The target is an outer membrane beta-barrel protein from a Saprospiraceae bacterium.

Target sequence: MKRVFITLMLVAGFLGFQSAHAQFSAGAGLAYGTDSGVNGDGAIGIQARAMYQFMENIRGSANFTFFLVDDPVNFSTLNVDGHYLFLNESFLVYALAGLNLAFVSVDLGAFGDASDSELGLNLGGGIQLPITDALGLLGEVKYVIGDADQLVLTVGAIFGF

Starting minibinder: QSPALYVILHRALKRKLYEEFKEELKGKDLSEEEIKELFKKFVKDFPFGNKKFFYNFLIKVKNGGFEEPLEEAIEKLQ

This is the structural model for those sequences.
């Protein structure tokens, strides 16, 4: 009898903890990289992201951005960021730090492809505004530090917050 | 602030060009270091820093014109 109660209380507590934190979210949006264009100018990209809240004020973020650059060039980035959340009643503000992995490839026809990648560091922050119970808007500013520095601005829709 | 895409793209193209340059010199009696020094001379005056040339060069390579310009440039080093 007591062992069954303790087991049920632990299971209920675990399930309640999972529900109360809204741990997983996913989103899509647009990014602007200030130096992501072929001519050294800016470019717009499309982004997908997944986020997981580990603790009340710590969230992990992974996102993939595909920049819309001219043929024959392909440019994309993978970002893995930690978020530090400053919670309030109306909206969410966060600081971020993380890693940027940039991928470039070029279709060279008969020579095949040329490709390279670059590891960089991310520093930045953002805001997240609730729109409905299931939908939020995210705005993010990120400075990528490395051999190929740039600012990346992101706006997106987030589900599961 | 450095152009992020341009820097990485330049690096990728330079490495690919080196591999093709090395292949053209295959079978000659040259060490790896000698080939690298010849490549440095080959690209010294190559206008990778010119954005218009660089973009037009990529378009030409995609359309099948790269092999001809590379062979001519290697001949100038000899």
């Amino acid at each position: 009898m007591k062992r069954v109660f303790i087991t049920l209380m632990l299971v209920a507590g675990f399930l309640g903890f999972q529900s109360a934190h809204a741990q997983f979210s996913a989103g899509a949006g647009l990014a602007y990289g200030t130096d992501s264009g072929v001519n050294g100018d800016g470019a717009i990209g499309i982004q997908a992201r997944a986020m997981y809240q580990f603790m009340e004020n710590i969230r992990g973020s992974a996102n993939f951005t595909f920049f819309l650059v001219d043929d024959p060039v392909n440019f994309s980035t993978l970002n893995v960021d930690g978020h530090y959340l400053f919670l309030n009643e109306s909206f969410l503000v966060y600081a971020l730090a993380g890693l940027n992995l940039a991928f470039v490839s070029v279709d060279l026809g008969a020579f095949g492809d040329a490709s390279d990648s670059e590891l960089g560091l991310n520093l930045g922050g953002g805001i997240q505004l609730p729109i409905t119970d299931a939908l939020g808007l995210l705005g993010e500013v990120k400075y990528v530090i490395g051999d190929a520095d740039q600012l990346v601005l992101t706006v997106g829709a987030i589900f599961g917050f | 602030q450095s152009p992020a895409l341009y820097v990485i793209l330049h690096r990728a193209l330079k490495r690919k060009l080196y591999e093709e340059f090395k292949e053209e010199l295959k079978g000659k009696d040259l060490s790896e270091e000698e080939i690298k020094e010849l490549f440095k001379k080959f690209v010294k005056d190559f206008p990778f820093g010119n954005k218009k040339f660089f973009y037009n060069f990529l378009i030409k390579v995609k359309n099948g014109g790269f092999e001809e310009p590379l062979e001519e440039a290697i001949e100038k080093l000899q």

All structures and changes in binding described here are predictions, not measurements.

## Round 1: L5H, K16Q

The binder's Leu5 packs against the target's Ser36 to Val38, Val69, Val73, Phe75 and Val104. Its Lys16 lies on target Leu108, Phe111 and Ala114 and hydrogen-bonds to the Phe111 backbone.

The pair is predicted to be tolerated, and the starting design remains the template. His5 covers much of the same patch and bonds to the target's Ser36 backbone. Gln16 keeps the Phe111 bond, so a charge seems unnecessary there.

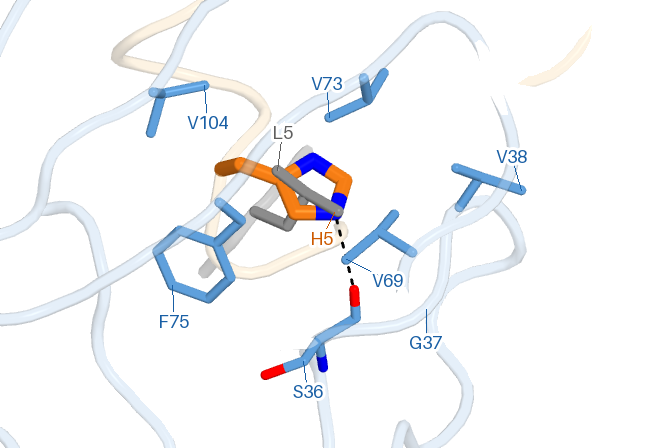
L5H near target Ser36, Val73, Phe75 and Val104, with the old side chain gray, the new one orange and target residues blue. Here and below, any dashes link polar atoms that lie close in one sampled model; the description keeps to bonds found in a majority of the models.

## Round 2: P3K, I8M

Pro3 rests on target Gly40, while Ile8, in the binder's first helix, contacts target Val104, Asp116, Glu118 and Ala148.

These mutations are predicted to be tolerated, leaving the template unchanged. Lys3 only grazes the target. Met8 retains Val104 and reaches target Ala102 and Phe103, probably trading one hydrophobic fit for a comparable one.

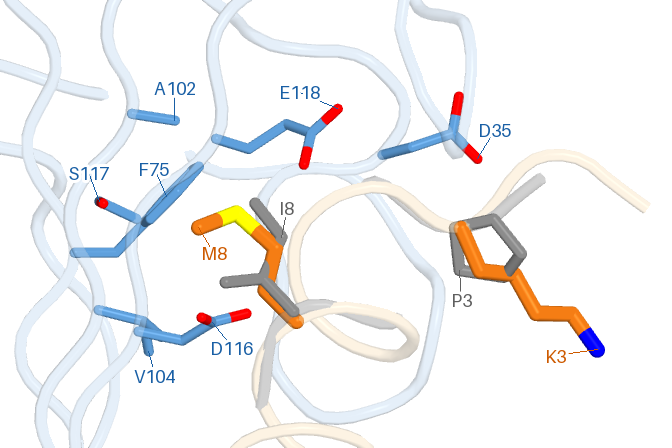
I8M and P3K, with target Asp35, Ala102, Val104 and Glu118.

## Round 3: A4N, A12H, F66L

Ala4 pairs its backbone with target Asp35 and packs against Ala148 and Gln150. Ala12 sits on target Ala114 and Ser115, and Phe66 on target Phe111.

The combination is predicted to be severely damaging and is dropped. No reliable pose emerges. Enlarging two closely packed alanines could cause crowding, but no single mutation can be blamed.

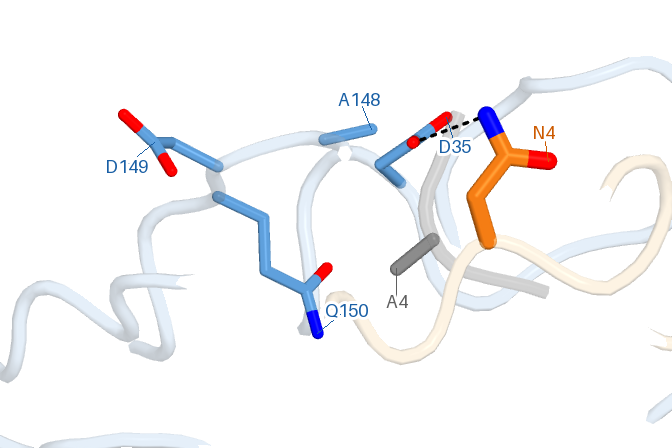
A4N beside target Asp35, Ala148 and Gln150.

## Round 4: V7I, K16M

Val7 brushes target Asp147 and Ala148, and Lys16 supplies the hydrogen bond to the target's Phe111 backbone.

The prediction is that this pair is severely damaging, so the template stands. The binder cannot be placed with confidence. Methionine lacks the side-chain donor that lysine and glutamine share, a plausible cause, although V7I may contribute.

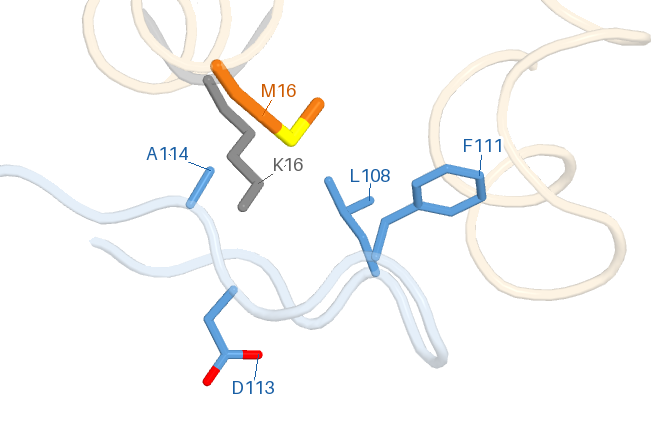
K16M near target Leu108, Phe111 and Ala114.

## Round 5: L5Y, V7H

Leu5 covers the target's Val73, Phe75 and Val104 patch and pairs its backbone with Asp35. Val7 hardly reaches target Asp147.

Together they are predicted to be advantageous, and this design becomes the template. Tyr5 gives up the Asp35 pairing but keeps the patch and bonds to the target backbone at Ser36 and Val38. His7 packs on Asp147. Tyrosine plausibly suits a hydrophobic surface edged by exposed backbone, though either mutation could supply the gain.

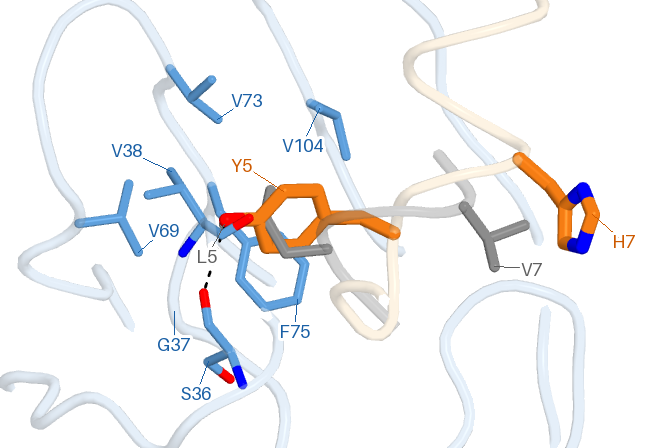
L5Y and V7H, with target Ser36, Val38, Val73, Phe75 and Val104.

## Round 6: A12I, K51R

Ala12 touches target Ala114 and Ser115. Lys51, in the third helix, packs against target Asn39 and bonds to its backbone.

This pair is predicted to be tolerated and is not kept. Ile12 extends to target Val104, Val106 and Asp116, but the binder's Leu9 and Leu13 lose packing and Arg51 lets go of Asn39. The gains and losses may simply cancel.

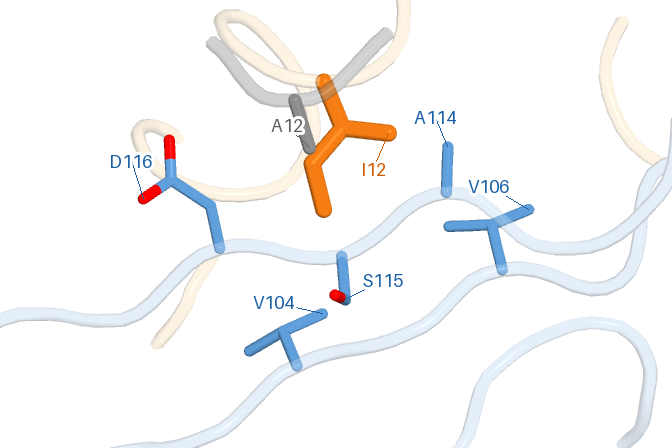
A12I among target Val104, Val106, Ala114 and Asp116.

## Round 7: R15Y, I59K

Arg15 forms a salt bridge with target Asp116 and bonds to the Ser115 backbone. Ile59 skims target Pro72.

The mutations are predicted to be damaging and are discarded. With no dependable pose, the cause is open. Tyrosine cannot keep the salt bridge, and lysine puts a charge in a formerly hydrophobic position.

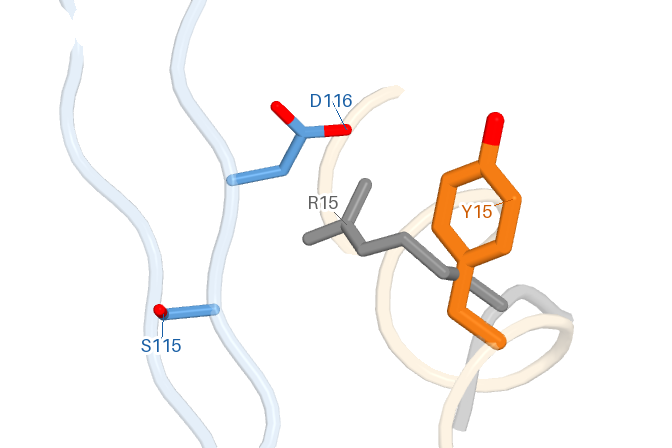
R15Y next to target Ser115 and Asp116.

## Round 8: Y6F, L13A, K51P, I59V

Tyr6 has no lasting target contact. Leu13 packs on target Leu108, Lys51 holds target Asn39, and Ile59 is at the edge of target Pro72.

The set is predicted to be advantageous, and all four enter the template. The new side chains make little or no contact themselves, but the binder's Leu9 and Tyr55 gain packing on target Val73, and Tyr55 on Asp71 too. Smaller side chains may let the helices settle better, though none can be credited alone.

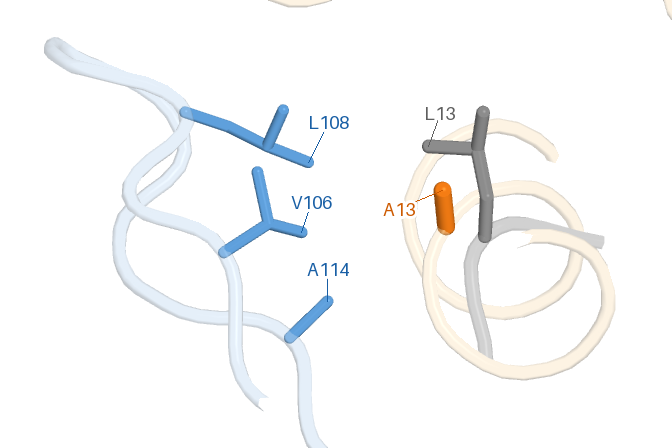
L13A near target Val106, Leu108 and Ala114.

## Round 9: P3K, E20K

Pro3 now packs on target Val38 and Gly40, and Glu20 lies against target Phe111.

A damaging effect is predicted, so the template stays. Lys3 leaves those loop residues and only grazes target Asp147, while Lys20 still touches Phe111. P3K was part of a tolerated pair in round 2, but proline may matter more now that it also reaches Val38.

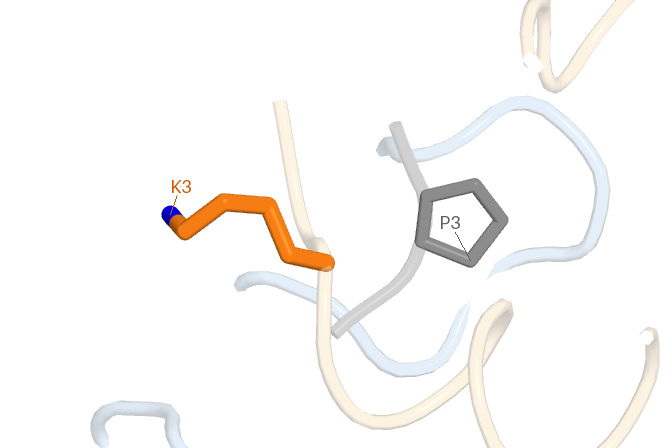
P3K, with the old binder laid onto the new pose and no target residue close enough to draw.

## Round 10: A12Q, A13V

Ala12 rests on target Ala114 and Ser115, while Ala13 barely reaches target Val106 and Ala114.

Both together are predicted to be tolerated, and neither is carried forward. Gln12 hydrogen-bonds to target Asp116 and Val13 picks up Leu108. However, the binder's Ile8 and Arg11 lose contacts along the target's Asp116 and Ser117, which may offset the gain.

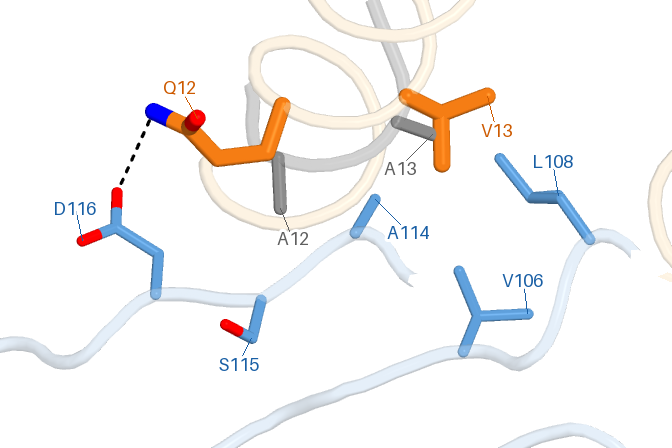
A12Q and A13V, with target Val106, Leu108, Ala114 and Asp116.

## Round 11: A13Y, L58E, V61W

Ala13 makes only glancing contact. In the third helix, Leu58 packs on target Val106, and Val61 on target Leu108 and Phe111.

This trio is predicted to be severely damaging and is set aside. Tyr13 meets Leu108, Trp61 meets Phe111, and Glu58 shifts onto both. The binder's Tyr5 and Tyr55 lose hydrogen bonds to the target backbone. Added bulk and a charge against this hydrophobic surface probably push the binder out of position.

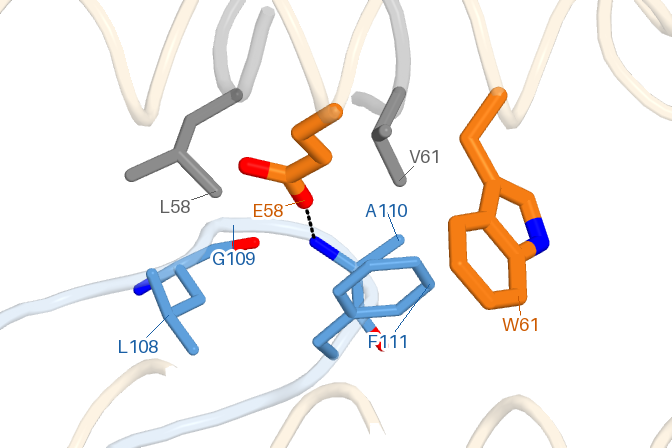
L58E and V61W near target Leu108, Ala110 and Phe111, with the old binder laid onto the new pose.

## Round 12: R11K, R15Y, K62H

All three original residues form salt bridges with the target: Arg11 with Asp116 and Glu118, Arg15 with Asp116, and Lys62 with Asp71 and Asp107.

The exchange is predicted to be tolerated, with no change of template. Lys11 preserves its bridges, His62 packs on target Pro72 and bonds to the Asp107 backbone, and Tyr15 loses steady contact. The bridges from positions 15 and 62 thus look dispensable, which shifts suspicion for round 7 toward I59K.

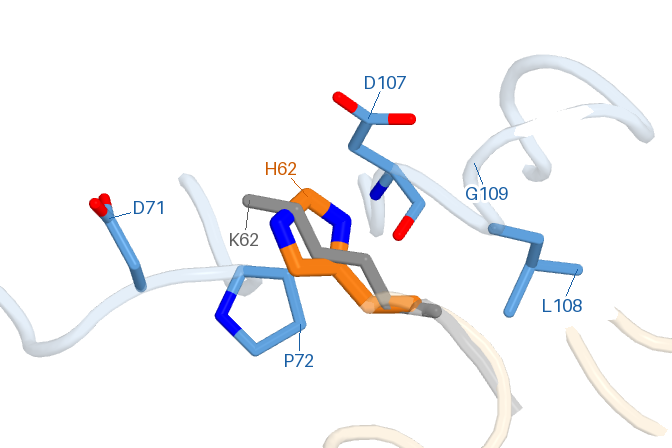
K62H beside target Asp71, Pro72 and Asp107.

## Round 13: P3F, Y5L, K16S

Pro3 contacts target Val38 and Gly40. Tyr5 covers the patch around target Phe75 and bonds to the Ser36 backbone, and Lys16 bonds to the target's Phe111 backbone.

These mutations are predicted to be damaging and are not adopted. Phe3 keeps only Gly40, and Leu5 trades the Ser36 bond for its earlier Asp35 pairing. Ser16 is polar but apparently too short to reach the Phe111 backbone. Any of these could contribute.

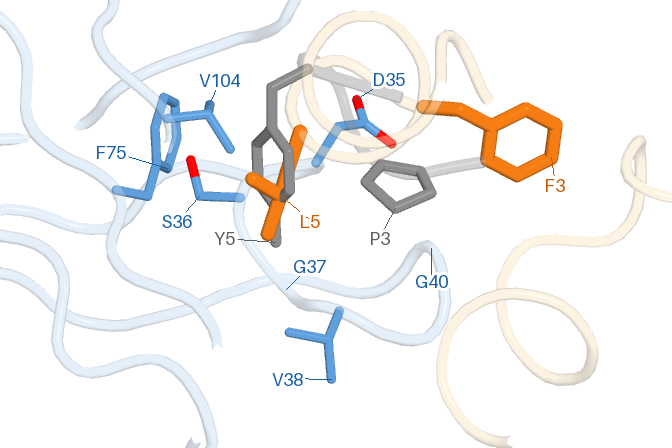
Y5L and P3F, with target Asp35, Ser36, Val38, Gly40 and Phe75.

## Round 14: K16Q, E20K, A73I

Lys16 packs on target Leu108, Gly112 and Ala114 while bonding to Phe111, which Glu20 also touches. The binder's Ala73, in the fourth helix, has no stable target contact.

The result is predicted to be advantageous and becomes the template. Gln16 keeps the bond and adds target Asp113, Lys20 stays on Phe111, and Ile73 remains off the interface. Such similar contacts do not explain the gain, which might come from charge balance or packing within the binder.

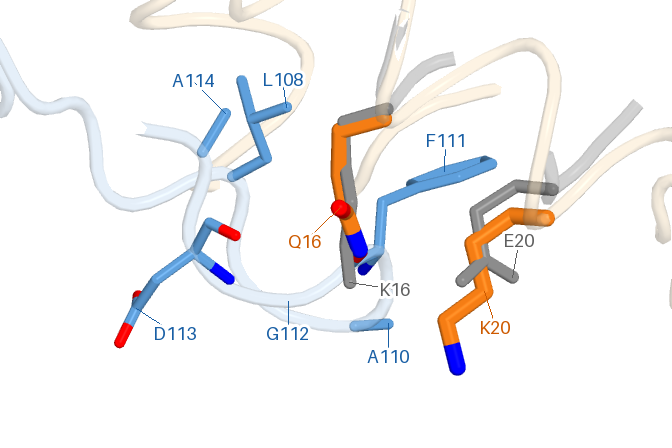
K16Q and E20K, with target Leu108, Phe111, Asp113 and Ala114.

## Round 15: A4Y, Y5S, H7Y, A13H

Ala4 pairs its backbone with target Asp35 and Ala148. Tyr5 bonds to the target's Ser36 and Gly37 backbone and covers the Phe75 patch. His7 bonds to target Asp147, and Ala13 grazes target Leu108.

Severe damage is predicted for this set, and the template is retained. No credible pose is found. Serine likely leaves the patch uncovered, and as in round 3, a larger residue at position 4 may obstruct backbone pairing.

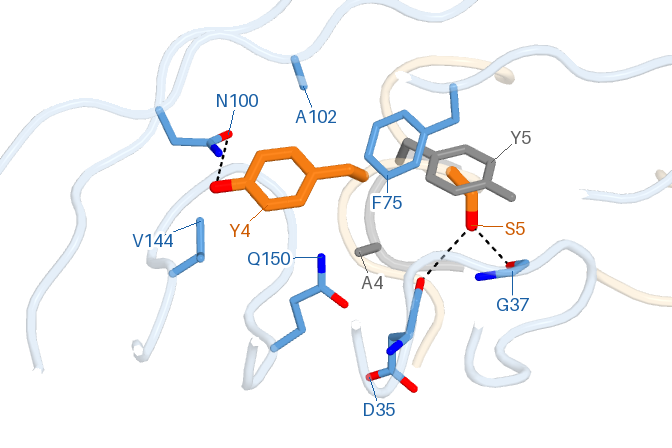
A4Y and Y5S near target Asp35, Gly37, Phe75 and Gln150.

## Round 16: L9Y, L58V

Leu9 sits on target Val73, Val104 and Val106, and Leu58 also packs on Val106.

The pair is predicted to be severely damaging and is dropped. Tyr9 touches the same valines and Val58 adds target Pro72 and Leu108, while the binder's Gln1 and Pro3 lose contacts with the target's Val38 to Gly40 loop. The contacts hardly explain so large a drop, but tyrosine may fit poorly where leucine nestles.

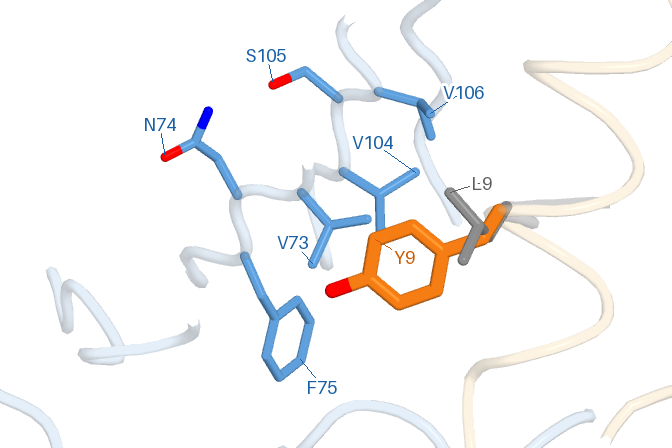
L9Y against target Val73, Val104 and Val106.

## Round 17: G27D, F66L

Gly27 lies in a binder loop with no steady target contact, and Phe66 packs on target Phe111.

This pair is predicted to be advantageous and joins the template. Asp27 stays off the interface and Leu66 keeps Phe111. The binder's Phe42 now reaches Phe111 as Val61 leaves it, and Tyr55 gains target Asp70. The smaller leucine may allow this repacking, though an indirect effect of G27D is possible.

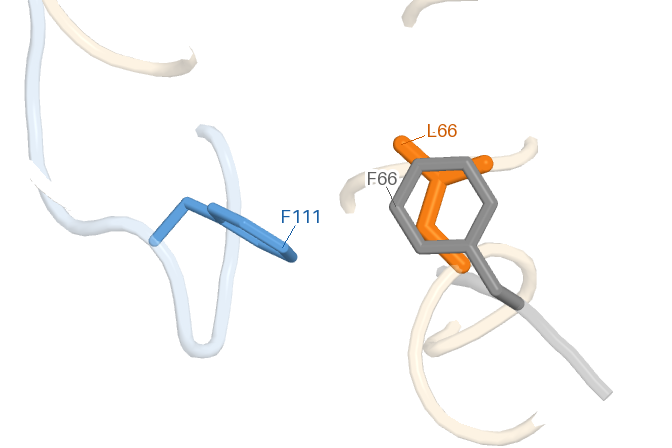
F66L beside target Phe111.

## Round 18: Q16I, F42Y

Gln16 bonds to the target's Phe111 backbone and packs on Leu108, Asp113 and Ala114. Phe42, in the second helix, contacts the same Phe111.

The prediction here is severely damaging, and the template holds. Ile16 packs broadly but loses the hydrogen bond, Tyr42 loses contact, and the binder's Leu17 comes off Leu108 and Phe111. As with methionine and serine, the lack of a long donor at position 16 is a likely factor, though F42Y is not ruled out.

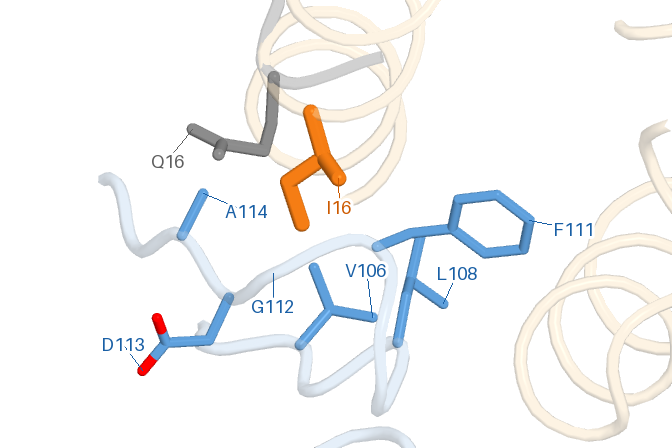
Q16I among target Leu108, Phe111, Asp113 and Ala114.

## What this target wants

The best design comes from round 17. It carries L5Y, Y6F, V7H, L13A, K16Q, E20K, G27D, K51P, I59V, F66L and A73I, and is predicted to bind far better than the start, with a confidently modelled interface.

Final sequence: QSPAYFHILHRAAKRQLYEKFKEELKDKDLSEEEIKELFKKFVKDFPFGNPKFFYNFLVKVKNGGLEEPLEEIIEKLQ

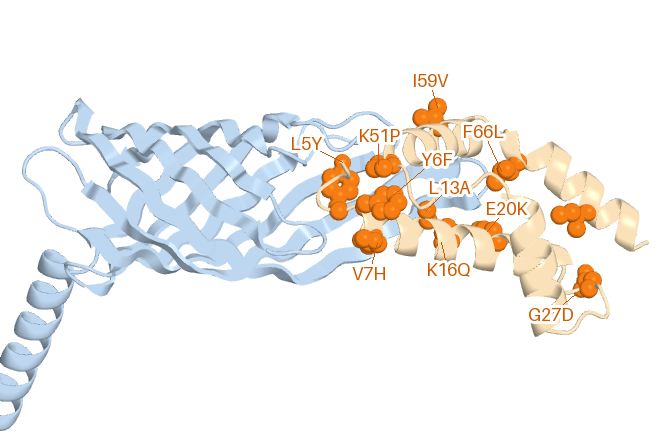
The final complex, with the target pale blue, the binder pale orange and side chains that differ from the start as orange spheres.

The predictions favor a binder that covers the target's hydrophobic strands and hydrogen-bonds to the backbone around them. Near the binder's N-terminus, that means proline at 3, alanine at 4 for backbone pairing, tyrosine at 5 over target Val73, Phe75 and Val104, and histidine at 7 by target Asp147.

Medium-sized hydrophobic residues at binder positions 8, 9 and 58 suit target Val104 and Val106, while Tyr55 holds the target's Asp70 to Val73 stretch. Position 11 keeps a positive charge facing target Asp116 and Glu118, and positions 12, 15 and 62 are more permissive. Around target Phe111, the predictions favor a long donor such as glutamine or lysine at 16, with hydrophobic packing from positions 17, 42 and 66.

They argue against larger residues at 4, aromatic rings at 9, 13 or 61, a charge at 58, and short or nonpolar side chains at 16. Each of these appears only alongside other mutations, so treat them as cautions rather than proven causes.